# A helical minibinder against an actinomycete nucleotidyltransferase

A tyrosine stood at the end of a short helix in the target, a nucleotidyltransferase family protein from Actinomycetes. Around it lay nonpolar helix faces, an acidic loop and a proline-methionine-leucine-lysine stretch. All structures and changes in binding described here were computed, and none was checked by experiment.

Target sequence: MSGPIVLERTIAVHHRLRDAGIPNAVGGALALAYHVDDPRATQDIDINVWVPGDRASDVLDALPADVPWTDETLAVIARDEQVRIFWPVASQVPIPLDLFFASDELHRVAAQRCLTVPMLKTSVEILSATDLAVFKALFDRPKDWPDILALRDAHDSTLDLAEAIRWVTDLVGADDDRVRKLGDLCRHTAG

Starting binder: SSDDEKNEFIEMFIEELEDIKKLLEKGDKKAYKQLKWFRALIKMFGDGDDDEEFLEIVEKLISKYEDGDLTPEEIDDIIEKLEKKKK

Backbone model:
């Protein structure tokens, strides 16, 4: 059970970035766990960094010293505005650290509505349920849609699927299949 | 080792229960939300028999809270039992 290591490392990244003046929030399955009743397992640390990718060197310099990054890490961020870094654990499989840089108005809005939640003896900022749904719909991986369903089924009054649809529609266009998939979720909850 | 990992999780569980106890003593309704969040974290990181025991404990605490029956003393009793499991 690797839970304490994942939590400790999430706190370390979040707080070091914040203390360096780099706003950020925990995302992905760990943030999802605060919003749903039956979260799925994860070993990943997902951090939304609310600065653009051209600030990558500042971000990487602020990470814990044992996070291994190189010039290739910078090149990946410049190309993709995100990166995965495998963070070693002694005698174990490394923990993936995913960094997602801000590139759009969506990220500015998401940054303004993060939630503060307890984690171990401190607190971290996490993505809202609405923004988790938006980002997961945009990623459109097979596992993202069950995650959005879990958000809907948690009956969290802070989830605004209509807003999520508006954001995804604005970003990918009304004819994109992701808009239809989200719309199907809203129609199923219409009552 | 496996014993070290189990002891670390038990310590994390005890620390979370101590925080929840403080909220109960204040009459702070956040105690319920933190119990549910802790349940979610157990489900997320759990894989195997160890997690079933811890999950059963947390589910019971949630049920007692919902019934209005959860007291700080009951949390202390569970902490004491968890301390004995560390070896």
């Amino acid at each position: 059970m690797s839970g304490p290591i994942v939590l400790e490392r999430t706190i370390a990244v979040h707080h070091r970035l914040r203390d360096a003046g780099i706003p950020n929030a925990v995302g992905g399955a760990l943030a999802l766990a605060y919003h749903v009743d039956d979260p799925r397992a994860t070993q990943d640390i997902d951090i939304n960094v609310w600065v653009p990718g051209d600030r990558a060197s500042d971000v990487l310099d602020a990470l814990p010293a044992d996070v291994p990054w190189t010039d290739e890490t910078l090149a990946v961020i410049a190309r993709d505005e995100q990166v995965r870094i495998f963070w070693p654990v002694a005698s174990q499989v490394p923990i993936p650290l995913d960094l997602f840089f801000a590139s759009d108005e969506l990220h500015r809005v998401a940054a303004q509505r993060c939630l503060t939640v307890p984690m171990l003896k401190t607190s971290v900022e996490i993505l809202s349920a609405t923004d988790l749904a938006v980002f997961k719909a945009l990623f459109d991986r097979p596992k993202d849609w069950p995650d959005i369903l879990a958000l809907r089924d948690a009956h969290d009054s802070t989830l605004d699927l209509a807003e999520a649809i508006r954001w995804v529609t604005d970003l990918v266009g009304a004819d994109d299949d992701r808009v239809r998939k989200l719309g199907d979720l809203c129609r199923h909850t219409a009552g | 080792s496996s014993d070290d990992e189990k002891n670390e999780f038990i310590e994390m569980f005890i620390e979370e229960l101590e925080d929840i106890k403080k909220l109960l003593e204040k009459g702070d309704k956040k105690a319920y939300k933190q119990l549910k969040w802790f349940r979610a974290l157990i489900k997320m990181f759990g894989d195997g028999d160890d997690d079933e025991e811890f999950l059963e404990i947390v589910e019971k605490l949630i049920s007692k809270y919902e019934d209005g029956d959860l007291t700080p003393e009951e949390i202390d009793d569970i902490i004491e039992k968890l301390e004995k499991k560390k070896k």

The 87-residue binder met this site mainly through its first two helices. Edited residues always belong to the binder, and each variant was compared with the working design, the best up to that point.

## Glu15Arg/Asp51Glu

Glu15, in helix 1, lay against the target's Lys121, while Asp51, in helix 3, grazed its Met1. Predicted binding was reduced, and no reliable pose emerged. Arginine may have been repelled by the lysine, although its effect could not be separated from that of Asp51Glu.

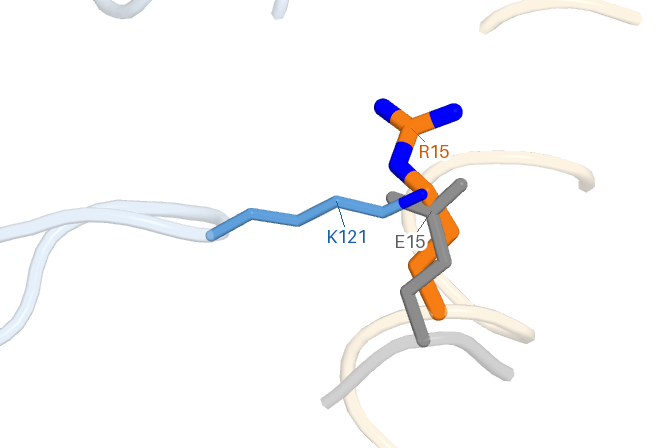
Glu15Arg beside the target's Lys121, with the old side chain gray, the new one orange and target residues blue. Dashes in these pictures mark polar contacts in a single prediction; the description keeps to bonds found in a majority of the models.

## Glu18Lys/Ala40Asp/Phe45Trp

In helix 2, Ala40 touched the target's Pro39, and Phe45 rested on its Gly3, Val6, Leu7 and Leu30. Glu18 had no stable partner. The variant was predicted to bind far more weakly and could not be placed with confidence. Tryptophan may have crowded the nonpolar patch, and aspartate may have been unwelcome beside the acidic loop.

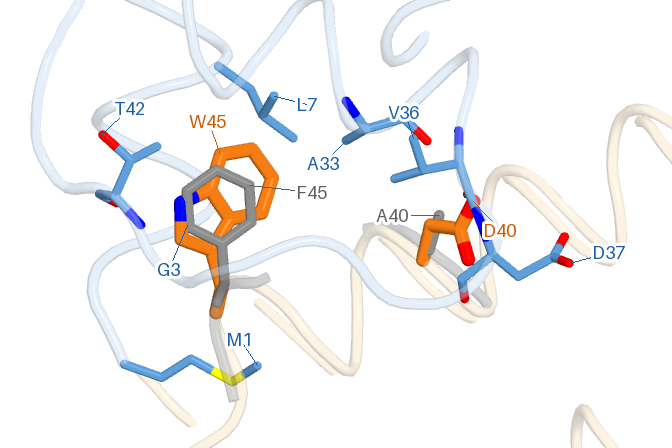
Phe45Trp and Ala40Asp, overlaid on the earlier pose, near the target's Gly3, Leu7, Ala33 and Asp37.

## Lys6His/Trp37Phe

Trp37, in helix 2, contacted the target's Tyr34, Val117 and Pro118 and hydrogen-bonded to the Tyr34 backbone. Lys6 made no lasting contact. The pair was expected to hurt binding, and the pose became uncertain. Phenylalanine lacks the indole NH, so in this setting the loss of its hydrogen bond may have mattered.

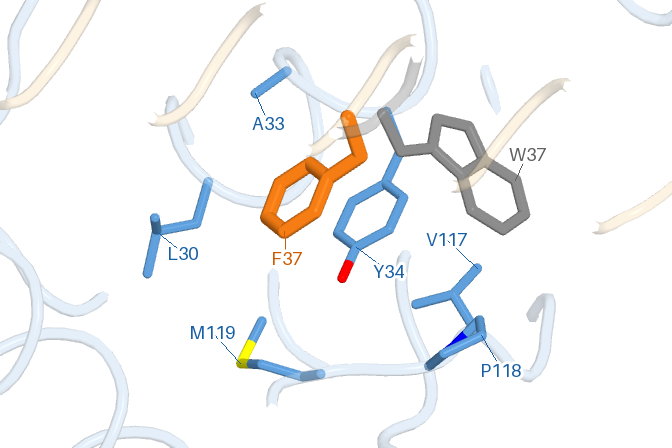
Trp37Phe among the target's Tyr34, Val117 and Pro118.

## Ile20Val/Trp37His/Ser63Asp

Of these three positions, only Trp37 engaged the target, at Tyr34, Val117 and Pro118. Predicted binding fell sharply, with no dependable pose. Histidine, smaller and more polar, probably covered that surface poorly, though the other edits could have disturbed the binder's fold.

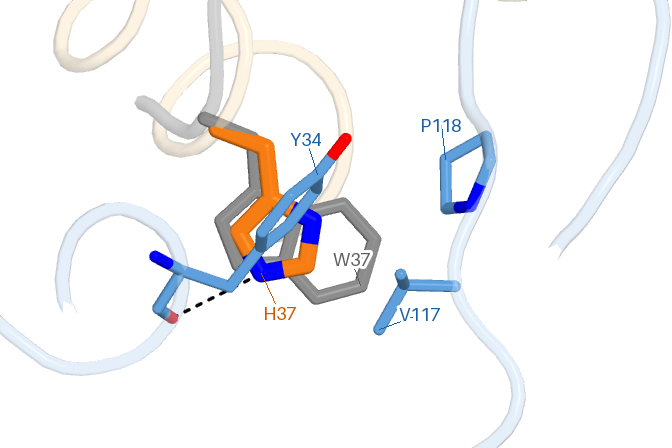
Trp37His facing the target's Tyr34, Val117 and Pro118.

## Asp19Ser/Leu41Ile/Phe45Ser

Asp19, in helix 1, formed a salt bridge with the target's Lys121. Leu41 brushed its Leu30, Ala33 and Tyr34, and Phe45 covered the patch around its Leu7. The combination was predicted to be strongly deleterious, and its placement was unresolved. Removing both a charge pair and a large hydrophobic ring offered a plausible explanation.

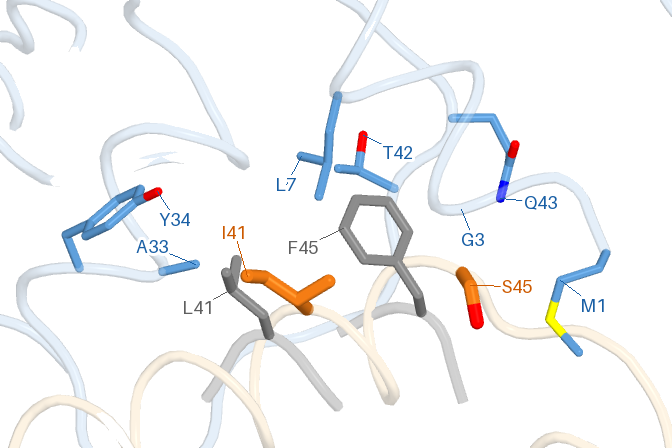
Phe45Ser and Leu41Ile near the target's Gly3, Leu7, Ala33 and Tyr34.

## Phe9Tyr/Glu15Asp

Both positions lay in helix 1, Phe9 against the target's Met1 and Glu15 against its Lys121. Predicted binding improved, and this became the working design. Tyr9 hydrogen-bonded to the Met1 backbone and also reached Pro4, while Asp15 formed a salt bridge with Lys121. The added hydroxyl, the shorter acid or both may have supplied the gain.

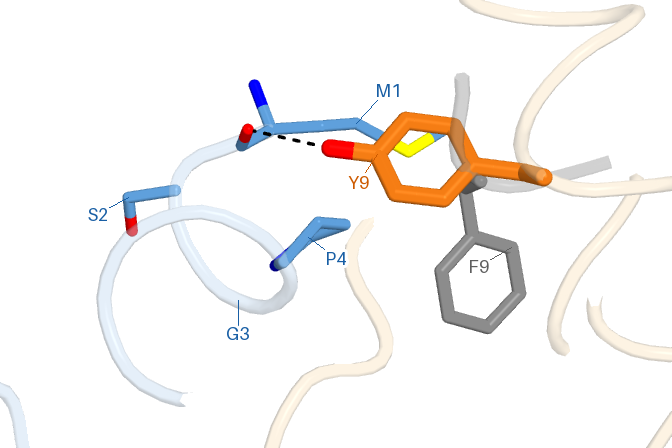
Phe9Tyr beside the target's Met1, Ser2, Gly3 and Pro4.

## Lys33Arg/Trp37Phe

Lys33, in helix 2, had no persistent contact, whereas Trp37 still lay on the target's Tyr34, Val117 and Pro118 and bonded to the Tyr34 backbone. The variant was predicted to bind worse and gave no trustworthy pose. A second setback involving Trp37Phe suggested that this arrangement relied on the indole.

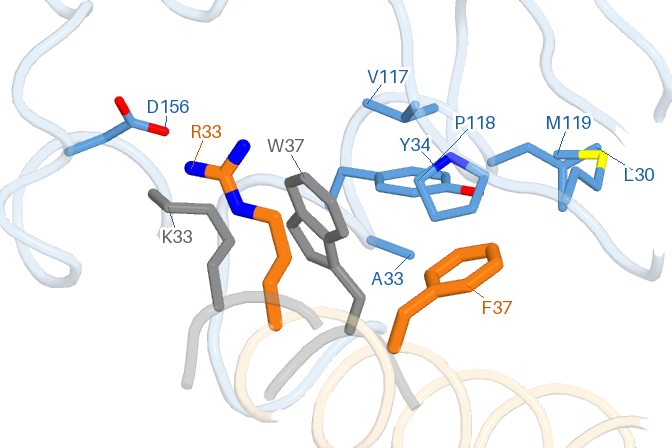
Trp37Phe and Lys33Arg near the target's Tyr34, Pro118 and Asp156.

## Asp19Asn/Asp49Glu

In the working design, Asp19 no longer had a steady partner, and Asp49, in helix 3, had none either. The variant was predicted to bind much more tightly, and both edits were kept.

Asn19 lay against the target's Pro118 and hydrogen-bonded to its Leu120 backbone, while Glu49 remained free. An amide can donate a hydrogen bond where a carboxylate cannot, making Asn19 the likelier contributor, although it was never tested alone. The binder's Glu8, Met12 and Asp15 also gained contact with the target's Pro4, Leu7 and Leu120, respectively. Meanwhile, Trp37 lost its bond to the Tyr34 backbone and its contact with Val117 and Pro118.

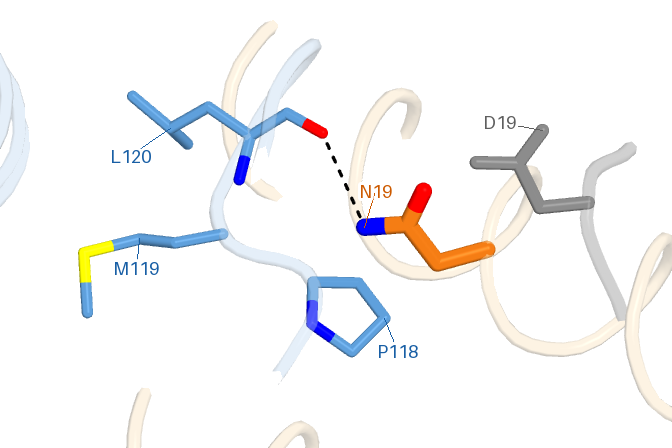
Asp19Asn alongside the target's Pro118, Met119 and Leu120.

## Lys33Arg

By now Lys33 formed a salt bridge with the target's Asp156. Arginine alone was expected to help binding and entered the working design. It lay against the target's Tyr34 in place of that bridge, while Phe45 lost touch with Leu7. The flat guanidinium group may have suited the aromatic neighbor, at least with the interface as it then stood.

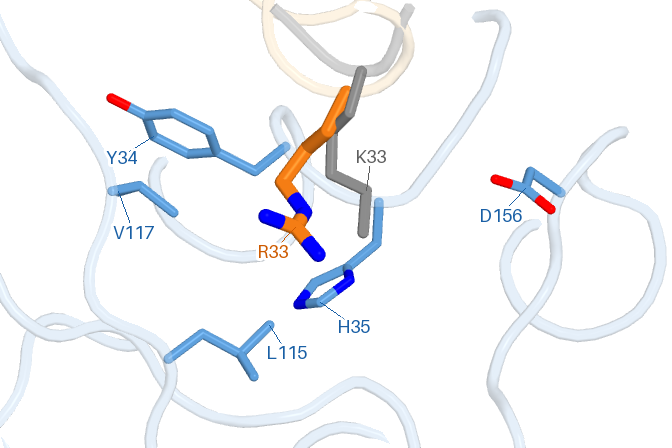
Lys33Arg near the target's Tyr34, His35 and Asp156.

## Tyr9Phe/Asp15Glu

These edits restored two starting residues. Tyr9 had been touching the target's Met1 and Pro4, and Asp15 lay on its Leu120 and paired with its Lys121. Predicted binding was greatly reduced, and no convincing pose remained. The hydroxyl, the shorter acid or both evidently still mattered.

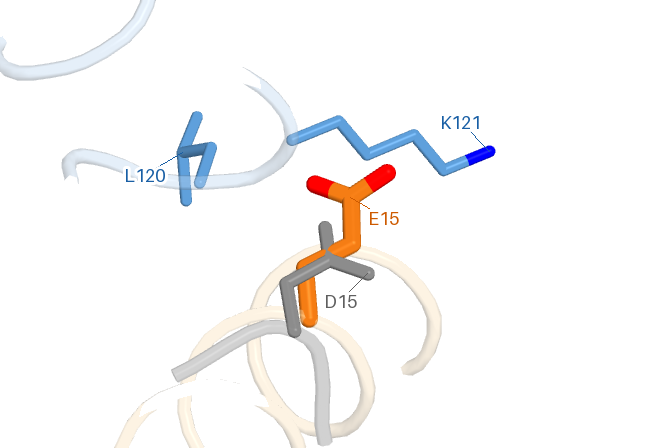
Asp15Glu next to the target's Leu120 and Lys121.

## Glu8Tyr/Tyr9Glu

In helix 1, Glu8 just reached the target's Pro4, and Tyr9 covered its Met1 and Pro4. Exchanging them was predicted to weaken binding greatly. Tyr8 touched Pro4 and hydrogen-bonded to the target's own Glu8, but Glu9 retained only Met1 and the pose shifted. Trp37 regained its earlier contacts, while helix 1 lost interactions with the target's Leu7 and Leu120. The new bond apparently could not compensate for that displacement.

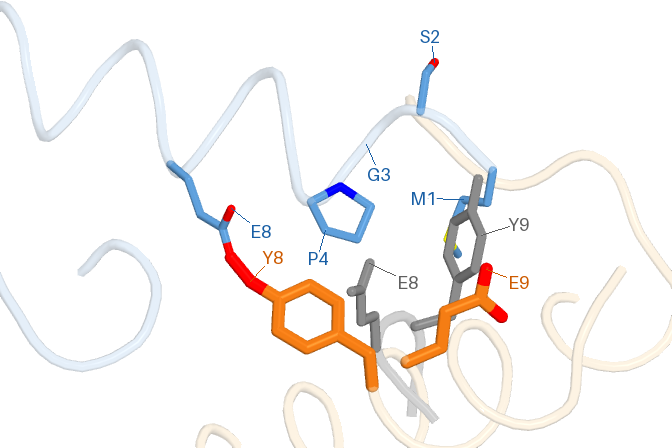
Tyr9Glu and Glu8Tyr near the target's Met1, Pro4 and Glu8.

## Gln34His/Trp37Phe/Phe38Leu

In helix 2, Gln34 touched the target's Pro118 and hydrogen-bonded to its backbone. Trp37 now contacted the target's Leu7, Ala33, Tyr34 and Met119, with a hydrogen bond to Tyr34, and Phe38 had no regular partner. The trio was predicted to be beneficial and was carried forward.

His34 stayed on Pro118, Phe37 stayed on Ala33, Tyr34 and Met119, and Leu38 remained out of contact. Both hydrogen bonds disappeared, as did a salt bridge from Lys36 to the target's Asp37. However, Arg33 paired with the target's Asp156, and Met44 reached its Thr42. Phenylalanine may have become acceptable because position 37 now occupied a different environment, but no single edit could be credited.

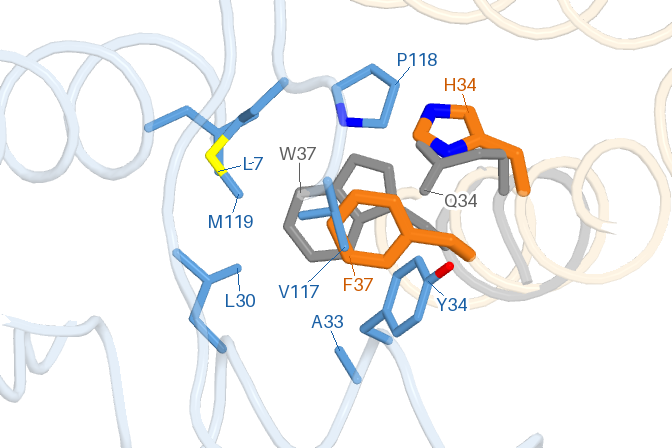
Trp37Phe and Gln34His among the target's Ala33, Tyr34, Pro118 and Met119.

## Lys22Arg

Lys22, in helix 1, had no consistent contact with the target. Predicted binding was essentially unchanged, and the edit was not retained. Arginine found no partner either, as might be expected of a conservative change outside the interface.

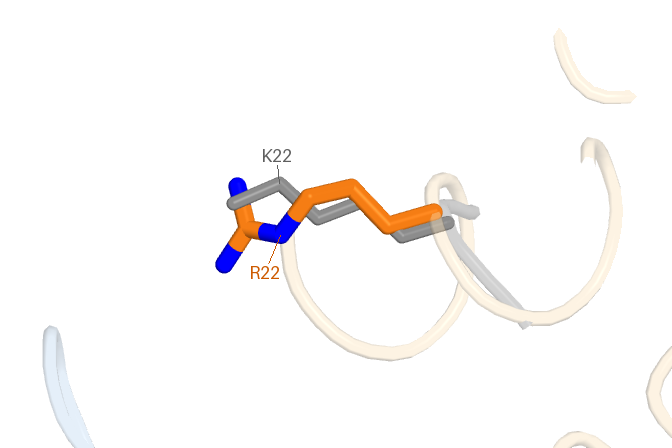
Lys22Arg, with no target residue close enough to be drawn.

## Lys85Met

Lys85 sat in helix 4, clear of the target. The variant was predicted to bind far worse. Met85 also made no contact, yet the binder's Glu8, Arg33 and His34 came away from the target's Pro4, Tyr34 and Pro118, and the Glu8 residues of the two chains drew close. The contacts did not explain how such a remote edit could do this.

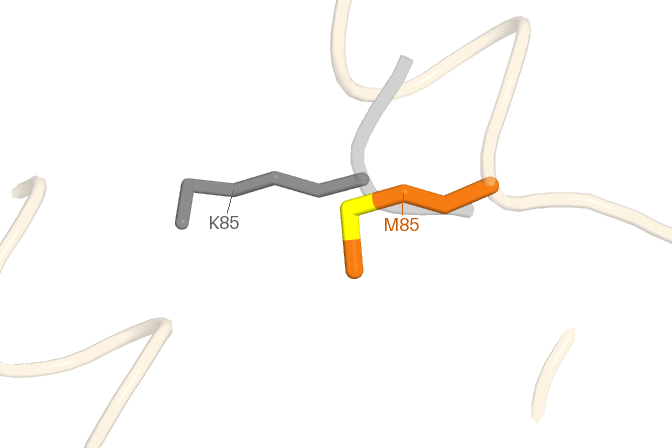
Lys85Met, too distant for any target residue to be shown.

## Glu8Ala/Asp15Tyr

Glu8 rested on the target's Pro4, while Asp15 touched its Leu120 and formed the salt bridge with its Lys121. A large drop in binding was predicted. Ala8 lost contact, and Tyr15 lay on the same two residues without the charge pair. Helix 2 also gave up contacts with the target's Ala33, Tyr34 and Met119. Nonpolar contact probably could not replace the salt bridge, though Glu8Ala may have contributed.

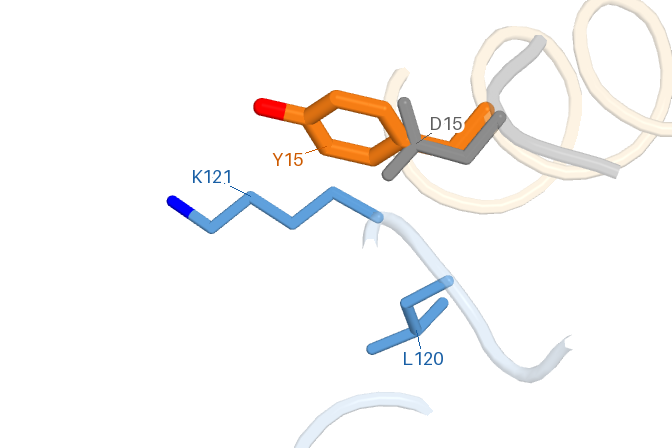
Asp15Tyr against the target's Leu120 and Lys121.

## What the target favored

The best design carried Phe9Tyr/Glu15Asp/Asp19Asn/Lys33Arg/Gln34His/Trp37Phe/Phe38Leu/Asp49Glu. It was predicted to bind far better than the starting binder, with a confidently modelled interface.

Final binder: SSDDEKNEYIEMFIDELENIKKLLEKGDKKAYRHLKFLRALIKMFGDGEDDEEFLEIVEKLISKYEDGDLTPEEIDDIIEKLEKKKK

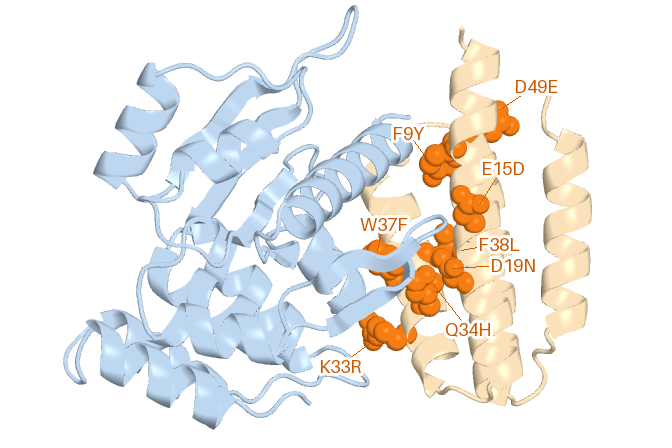
The final complex, with the target pale blue, the binder pale orange and side chains that differ from the start as orange spheres.

Along helix 1, the predictions favored tyrosine at position 9 against the target's Pro4, a short acid at 15 paired with its Lys121, and a neutral amide at 19 bonded to its Leu120 backbone. Between them, Met12 supplied nonpolar contact with the target's Pro4, Leu7 and Leu120.

Along helix 2, they favored arginine at 33 beside the target's Tyr34 and Asp156, and an aromatic ring at 37: tryptophan initially, and phenylalanine only after other changes. Ala40, Met44 and Phe45 covered the nonpolar surface around the target's Ala33, Pro39 and Leu7, while Arg39 and Lys43 paired with its Asp37 and Asp38.

The predictions disfavored variants with a basic or aromatic residue at 15, an acid at 9 or 40, histidine at 37, or a larger or much smaller side chain at 45. Each of these came with other edits, so the individual warnings remained tentative.